# Editing a nanobody against a lactococcin 972 family bacteriocin

The target was a lactococcin 972 family bacteriocin: MKIKTLVAAAVVGVAALMPSASQAATAATGGFYWSPDGGAQSASLNDPRSGHCYTLRGTHPPFYAMNATDRTARYYSSAGCSGYRGSVAPGMSGNVTRYVKFG

The starting nanobody, numbered sequentially along its chain, was: QVQLVEYGGGSVQAGGYLRLSCVASGSISSFKFLGWYRQAPGKERELVASITSRGATVYADSVKGRFTISRDNAKNTVYLQMNSLKPEDTAVYYCAAGNNNPFSFDYWGQGTQVTVSS

Predicted structure:
């Protein structure tokens, strides 16, 4: 009858490519904090830009981090934020790698 | 110099609830970070919950959904509402405050014991 396969659903992946407006217009609100040397010292990113790959300062990754921003912090194995490893949701803490992107 | 005093610790059965209070001798509105830590016997002190001066909250994964941190600046008080308590929550709970380091606060209370029996 009609050839309405779910092949069109695969094309809808375009929605995943539409984040450019949010990246250009927004930054996360709040602070992202981590322990750069595994001790009592802390470092921070305030109101970090969405979509920008941050390289966290520190001598002993993985870093214990607190995500007090309104955006998910995603962390990666490689510079430039490739090799997705995991995330820290808004209002959560956890160990992150050196390379972190928000949003 | 700010002094912090915890109230509300005690013994309760699993599934129960407690509310801890931390009263400061000075204004808590001037601190960027306020929080609760806990230390169980033989373990390191760990973050339970933190609240910033702007009201953003952070929780340890083990307590999210069960514990709620809040503040009342007019009363110079920080609260920890602890619901659905488990034996694993047994610890000395410490109130803490600071401006620069959410991992090592500048001011600490003496602690209050919370014991959850099964």

Every structure described here, and every gain, loss or lack of change in binding, was estimated by computation rather than measured.

## The CDR2 and CDR3 loops

Round 1 introduced V58->N in the binder's CDR2. Taken alone, this edit was predicted to give weaker binding than the parent, here the starting design. Neither molecule could be placed reliably on the target, so no contacts explained the cost of exchanging a hydrophobic side chain for a polar amide. Valine was retained.

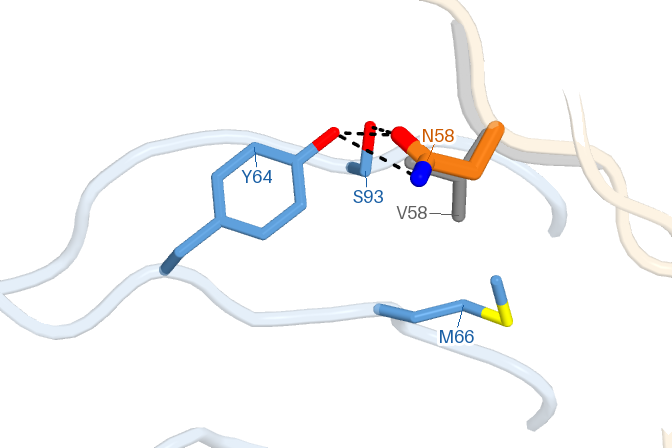
V58->N near target Y64, M66 and S93, with the old binder laid onto the new pose, the old side chain in gray, the new one in orange and target residues in blue. Here and below, any dashes link polar atoms that lie close in one sampled model; the text follows the consensus of the predictions, so the two can differ.

In round 2, CDR2 was edited by S50->T, and the binder was expected to bind more strongly. Whereas the parent had no dependable pose, the variant settled with T50 grazing target M66. Threonine keeps the hydroxyl of serine and adds a methyl group, which may have suited the nonpolar methionine, although so light a contact was only a partial explanation. This variant became the parent.

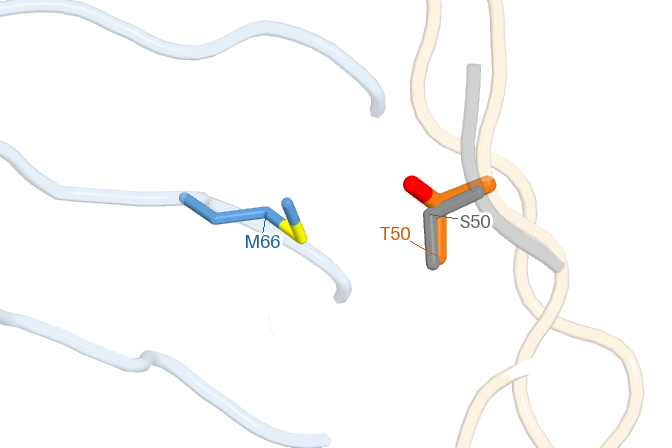
S50->T beside target M66.

Round 3 turned to CDR3, where, with N101->I in place, the modelled binder plausibly bound less well. Binder N101 had formed a hydrogen bond to the backbone of A40, in a target loop, and the variant had no reliable pose. An isoleucine side chain cannot make such a bond, suggesting that this position needed a polar group. N101 stayed.

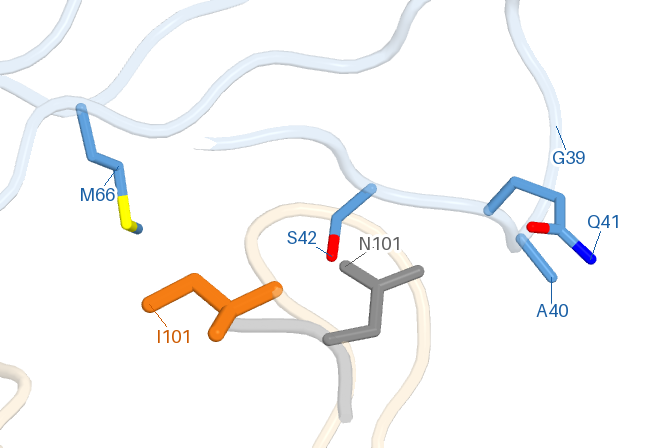
N101->I with target G39, A40, Q41, S42 and M66.

With T52->Q in CDR2, the binder of round 4 ranked far below the parent in predicted binding. Binder T52 had only brushed target A68, yet its replacement left the docking uncertain. Since there was little contact to lose, the longer glutamine may simply have lacked room. The edit was discarded.

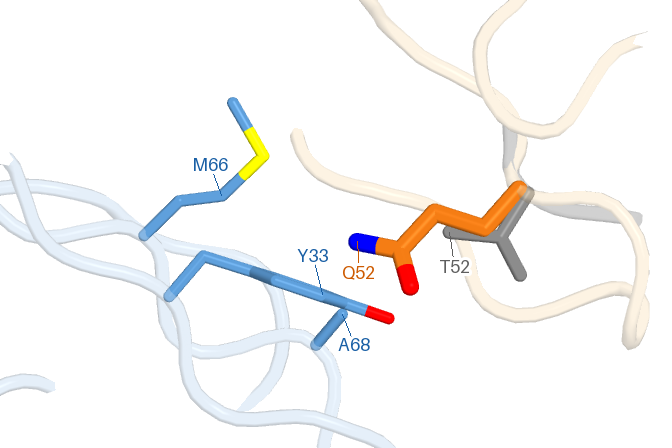
T52->Q near target Y33, M66 and A68, with the variant laid onto the earlier design's pose.

Round 5 made the CDR2 edit Y59->G, which by itself was predicted to tighten binding. Both the tyrosine and the glycine formed a backbone-to-backbone hydrogen bond with G91, in a target strand, so that bond did not require the aromatic ring. The unchanged contact did not explain the gain, though less bulk or a more flexible backbone may have helped CDR2 settle against the strand. G59 was carried forward.

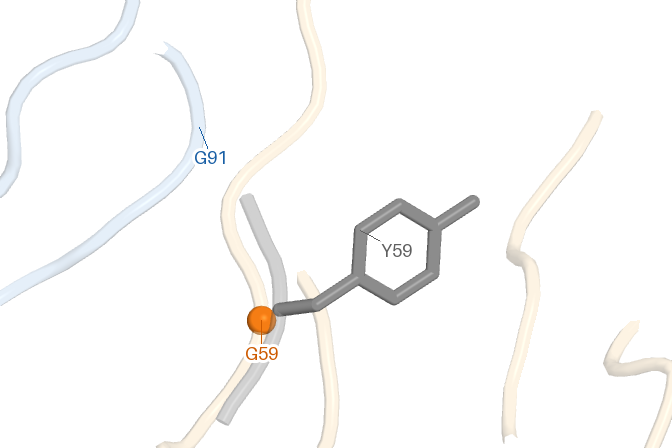
Y59->G beside target G91.

## The surface around target Y33 and M66

In round 6, the binder received T50->S, V58->T and F105->L, and was expected to bind much less strongly. In the parent, binder V58 had rested against target M66, A68, G91 and M92, while T50 and the CDR3 residue F105 made no persistent contact. The variant could not be docked with confidence. Placing a hydroxyl on that largely nonpolar patch may have been costly, as may reversing the edit of round 2, but the effects could not be separated. The parent was kept.

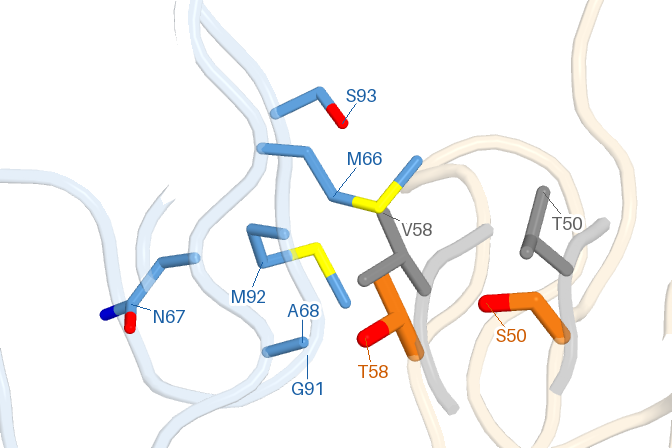
V58->T and T50->S with target M66, N67, A68, G91, M92 and S93.

Round 7 placed F33->L in CDR1, and the binder's modelled affinity was much poorer. Binder F33 had lain against the target's own residue 33, a tyrosine, and with leucine no stable arrangement emerged. Because leucine is also hydrophobic, this single edit suggested that the size or flat aromatic face of phenylalanine mattered. F33 was retained.

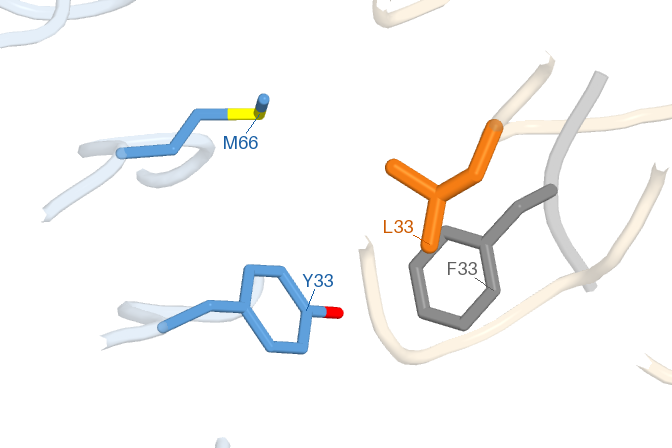
F33->L near target Y33 and M66.

With T52->S and F105->L, the binder of round 8 ranked far above the parent in predicted binding. Binder S52 lightly touched target M66 as well as A68, which T52 had already grazed, and position 105 made no lasting contact with either side chain. Elsewhere, binder F33 gained packing against target M66, and binder A56 against M66 and G91. Binder V58 left target A68 and G91, and binder R54 lost a salt bridge to target D47.

These shifts suggested that the binder had reseated itself around M66. A smaller residue at 52 may have permitted this, in keeping with round 4, but an indirect effect of L105 could not be excluded. Both edits passed into the new parent.

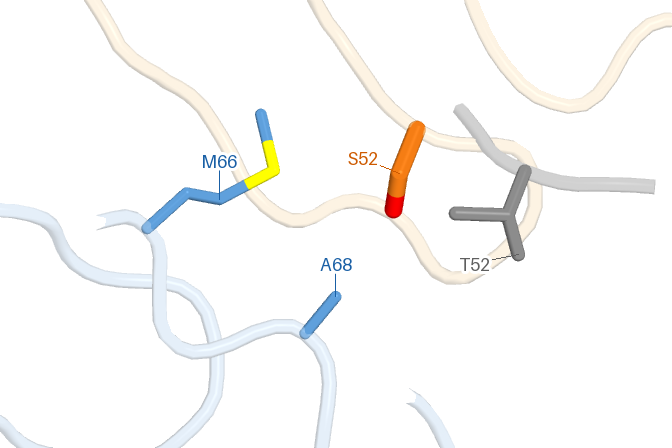
T52->S beside target M66 and A68.

Round 9 combined F33->E, F103->Y and S104->R, which together were predicted to bind far less tightly than the parent. Binder F33 had packed against target Y33 and M66. In CDR3, F103 had occupied a broad site formed by target Y33, W34, S35, A40, S42 and Y64, while S104 skimmed A40. The variant had no trustworthy pose. A charge in place of the F33 ring was a likely liability, although the added hydroxyl at 103 or the long arginine could also have interfered. None was kept.

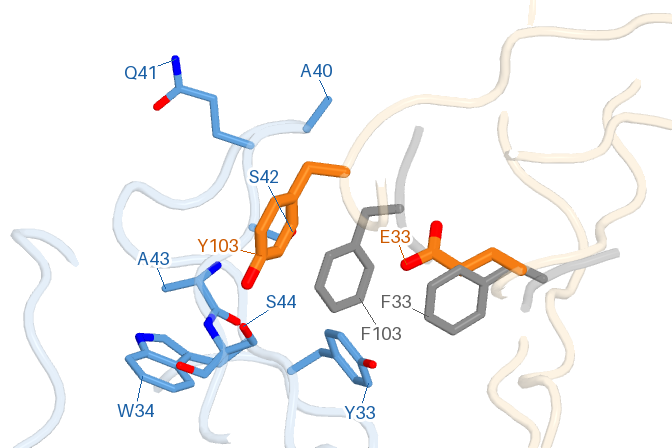
F103->Y and F33->E with target Y33, W34 and A40 to S44, the variant laid onto the earlier design's pose.

## The strand edge at target G91 and S93

When the binder was edited by F33->L, A56->I and T57->P in round 10, it was expected to bind much more weakly. In the parent's CDR2, A56 had fitted against target M66, A68 and G91, and the backbone of T57 had hydrogen bonded to the G91 backbone and to S93. No reliable pose remained. Proline lacks a backbone amide hydrogen and isoleucine is much bulkier than alanine, so either might have disturbed this close approach. However, F33->L had been very costly on its own in round 7 and might have sufficed. The parent stood.

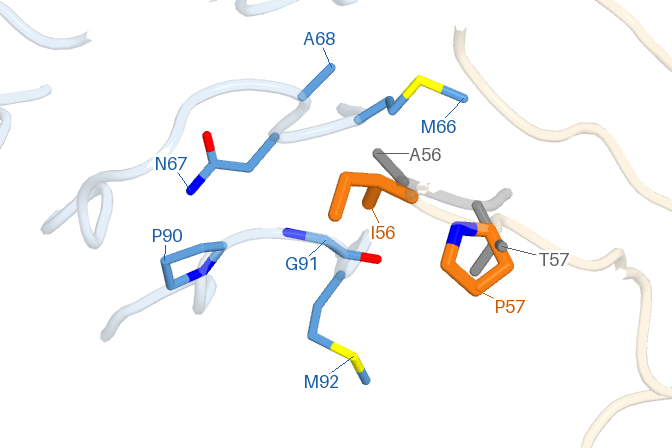
A56->I and T57->P with target M66 to A68 and P90 to M92, the variant laid onto the earlier design's pose.

With L34->A, R54->G and V58->L in place, the binder of round 11 plausibly bound better, according to the prediction. Binder position 34, in CDR1, had no consistent target contact before or after. Binder R54 had made only glancing contacts with target T29, G30, A68 and D70, and glycine gave these up. Binder L58 continued to pack against target Y64 and M66, as valine had, but no longer against S93. Leucine may have fitted that hydrophobic pair better, though the contacts did not show which edit produced the gain. All three were carried forward.

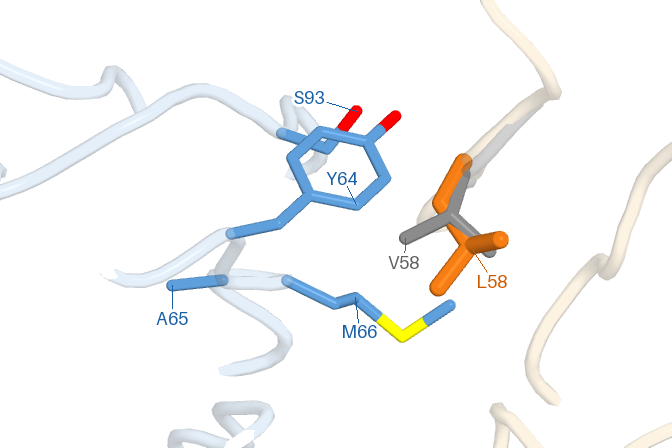
V58->L with target Y64, A65, M66 and S93.

## The contacts with target Y64 and the A40 loop

With K32->Y, L58->W and G59->Y, the binder of round 12 fell far below the parent in predicted binding. Binder K32, in CDR1, had only grazed target Y33, but L58 had packed against Y64 and M66, and the backbone of G59 now hydrogen bonded to Y64. The variant's placement was uncertain. Large rings at 58 and 59 may have crowded this spot, consistent with the preference for glycine in round 5, although no edit was isolated. The parent was unchanged.

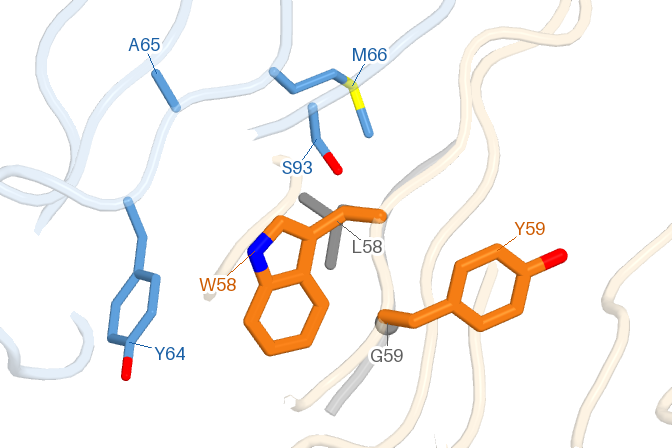
L58->W and G59->Y with target Y64, A65, M66 and S93.

Round 13 introduced K32->L, S52->V and A56->Q, a combination predicted to bind far less tightly. Binder K32 had lightly touched target Y33, S52 had done likewise at M66 and A68, and A56 had nestled against M66, A68 and G91. The variant found no dependable pose. Both CDR2 edits enlarged small residues close to the target, making crowding a reasonable inference, though a contribution from L32 remained possible. The edits were dropped.

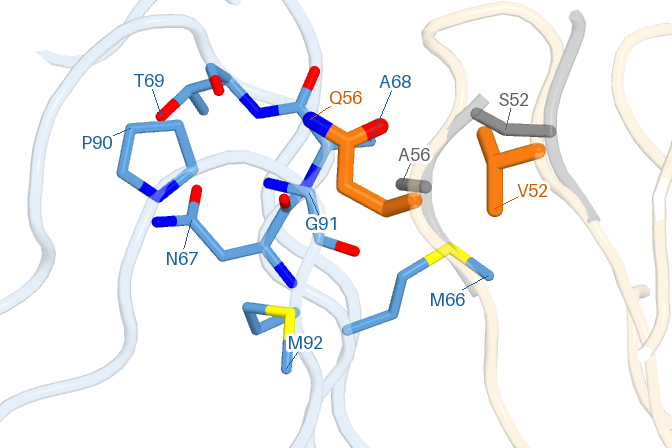
A56->Q and S52->V with target M66 to T69 and P90 to M92, the variant laid onto the earlier design's pose.

In round 14, CDR3 was edited by N101->P and S104->L, and much weaker binding was expected. Binder N101 had hydrogen bonded to the target's A40 backbone and to S42, against which it also packed, whereas S104 just reached A40. The variant could not be positioned reliably. Losing the asparagine amide was the more obvious explanation, as in round 3, but proline could also have reshaped the loop, and L104 was not tested alone. Neither edit was kept.

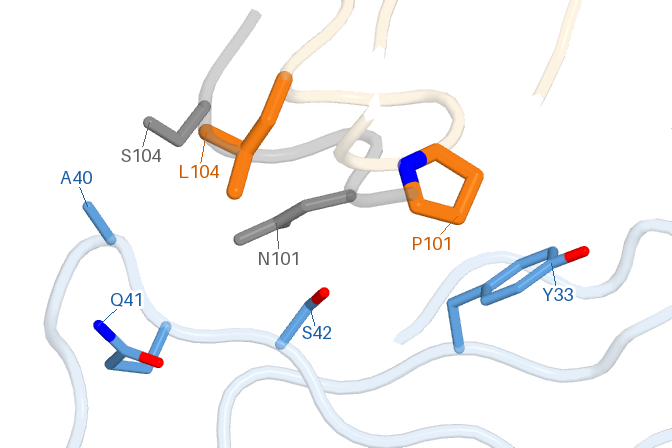
N101->P and S104->L with target Y33, A40, Q41 and S42.

With L58->I and F103->N in place in round 15, the modelled binder bound far less well. Binder L58 had lain on target Y64 and M66, and F103 had filled the site lined by Y33, W34, S35, A40, S42 and Y64. No convincing pose survived. A small polar asparagine would probably have left that partly aromatic site poorly filled, although the altered branching at 58 might have added to the loss. The parent was retained.

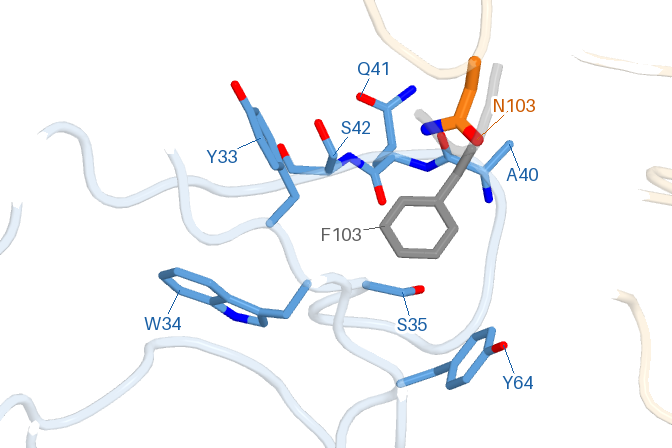
F103->N with target Y33, W34, S35, A40, Q41, S42 and Y64, the variant laid onto the earlier design's pose.

With T57->P, L58->I and G59->Q, the binder of round 16 ranked far beneath the parent in predicted binding. This stretch of CDR2 had supplied backbone hydrogen bonds from T57 to target G91 and S93 and from G59 to Y64, with L58 packed between them on Y64 and M66. The variant's docking was unresolved. Proline may have broken the strand pairing, but neither it nor I58 was ever tried alone, and restoring a side chain at 59 could also have hurt. These edits were discarded.

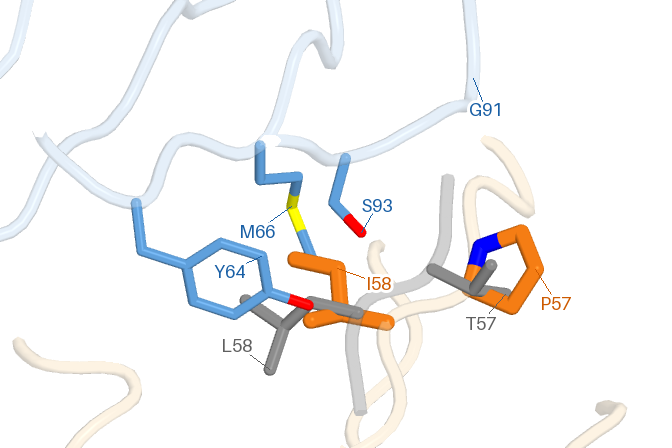
L58->I and T57->P with target Y64, M66, G91 and S93, the variant laid onto the earlier design's pose.

## The interface as a whole

The best design came from round 11 and carried L34->A, S50->T, T52->S, R54->G, V58->L, Y59->G and F105->L. Its predicted binding was far better than that of the starting design, and its interface was modelled with confidence.

Its sequence was: QVQLVEYGGGSVQAGGYLRLSCVASGSISSFKFAGWYRQAPGKERELVATISSGGATLGADSVKGRFTISRDNAKNTVYLQMNSLKPEDTAVYYCAAGNNNPFSLDYWGQGTQVTVSS

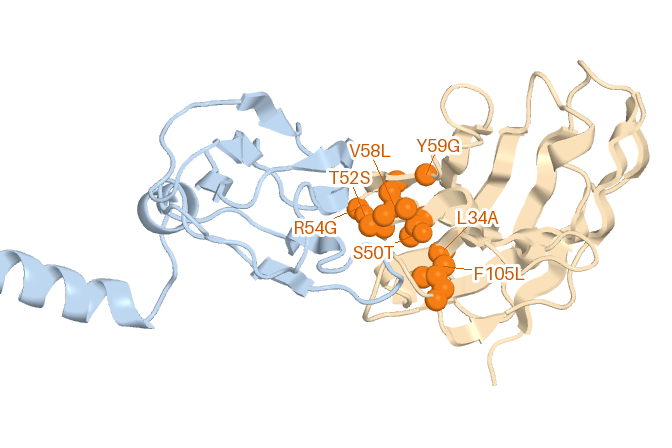
The whole final complex, with the target in pale blue, the binder in pale orange and the side chains that differ from the start as orange spheres.

The predictions favored a binder that covered target Y33, Y64 and M66 with hydrophobic groups and flanked them with hydrogen bonds. Binder F33 met target Y33, P102 lay on Y33 and M66, and F103 filled the site bounded by Y33, W34, S35, A40, S42 and Y64. Phenylalanine was preferred at both 33 and 103, though only 33 was tested in isolation. Beside them, the polar amide of N101 suited the target loop at A40 and S42.

In CDR2, the predictions favored compact residues around target M66: threonine at 50, serine at 52, alanine at 56 and a moderately sized hydrophobic residue, leucine or valine, at 58. They also favored a backbone free to hydrogen bond, at 57 with target G91 and S93 and at glycine 59 with Y64. On this evidence, the changes to avoid were loss of either phenylalanine ring, a nonpolar residue at 101, added bulk at 52, 56 or 59, a polar or very large side chain at 58, and proline at 57, bearing in mind that several of these were seen only alongside other edits.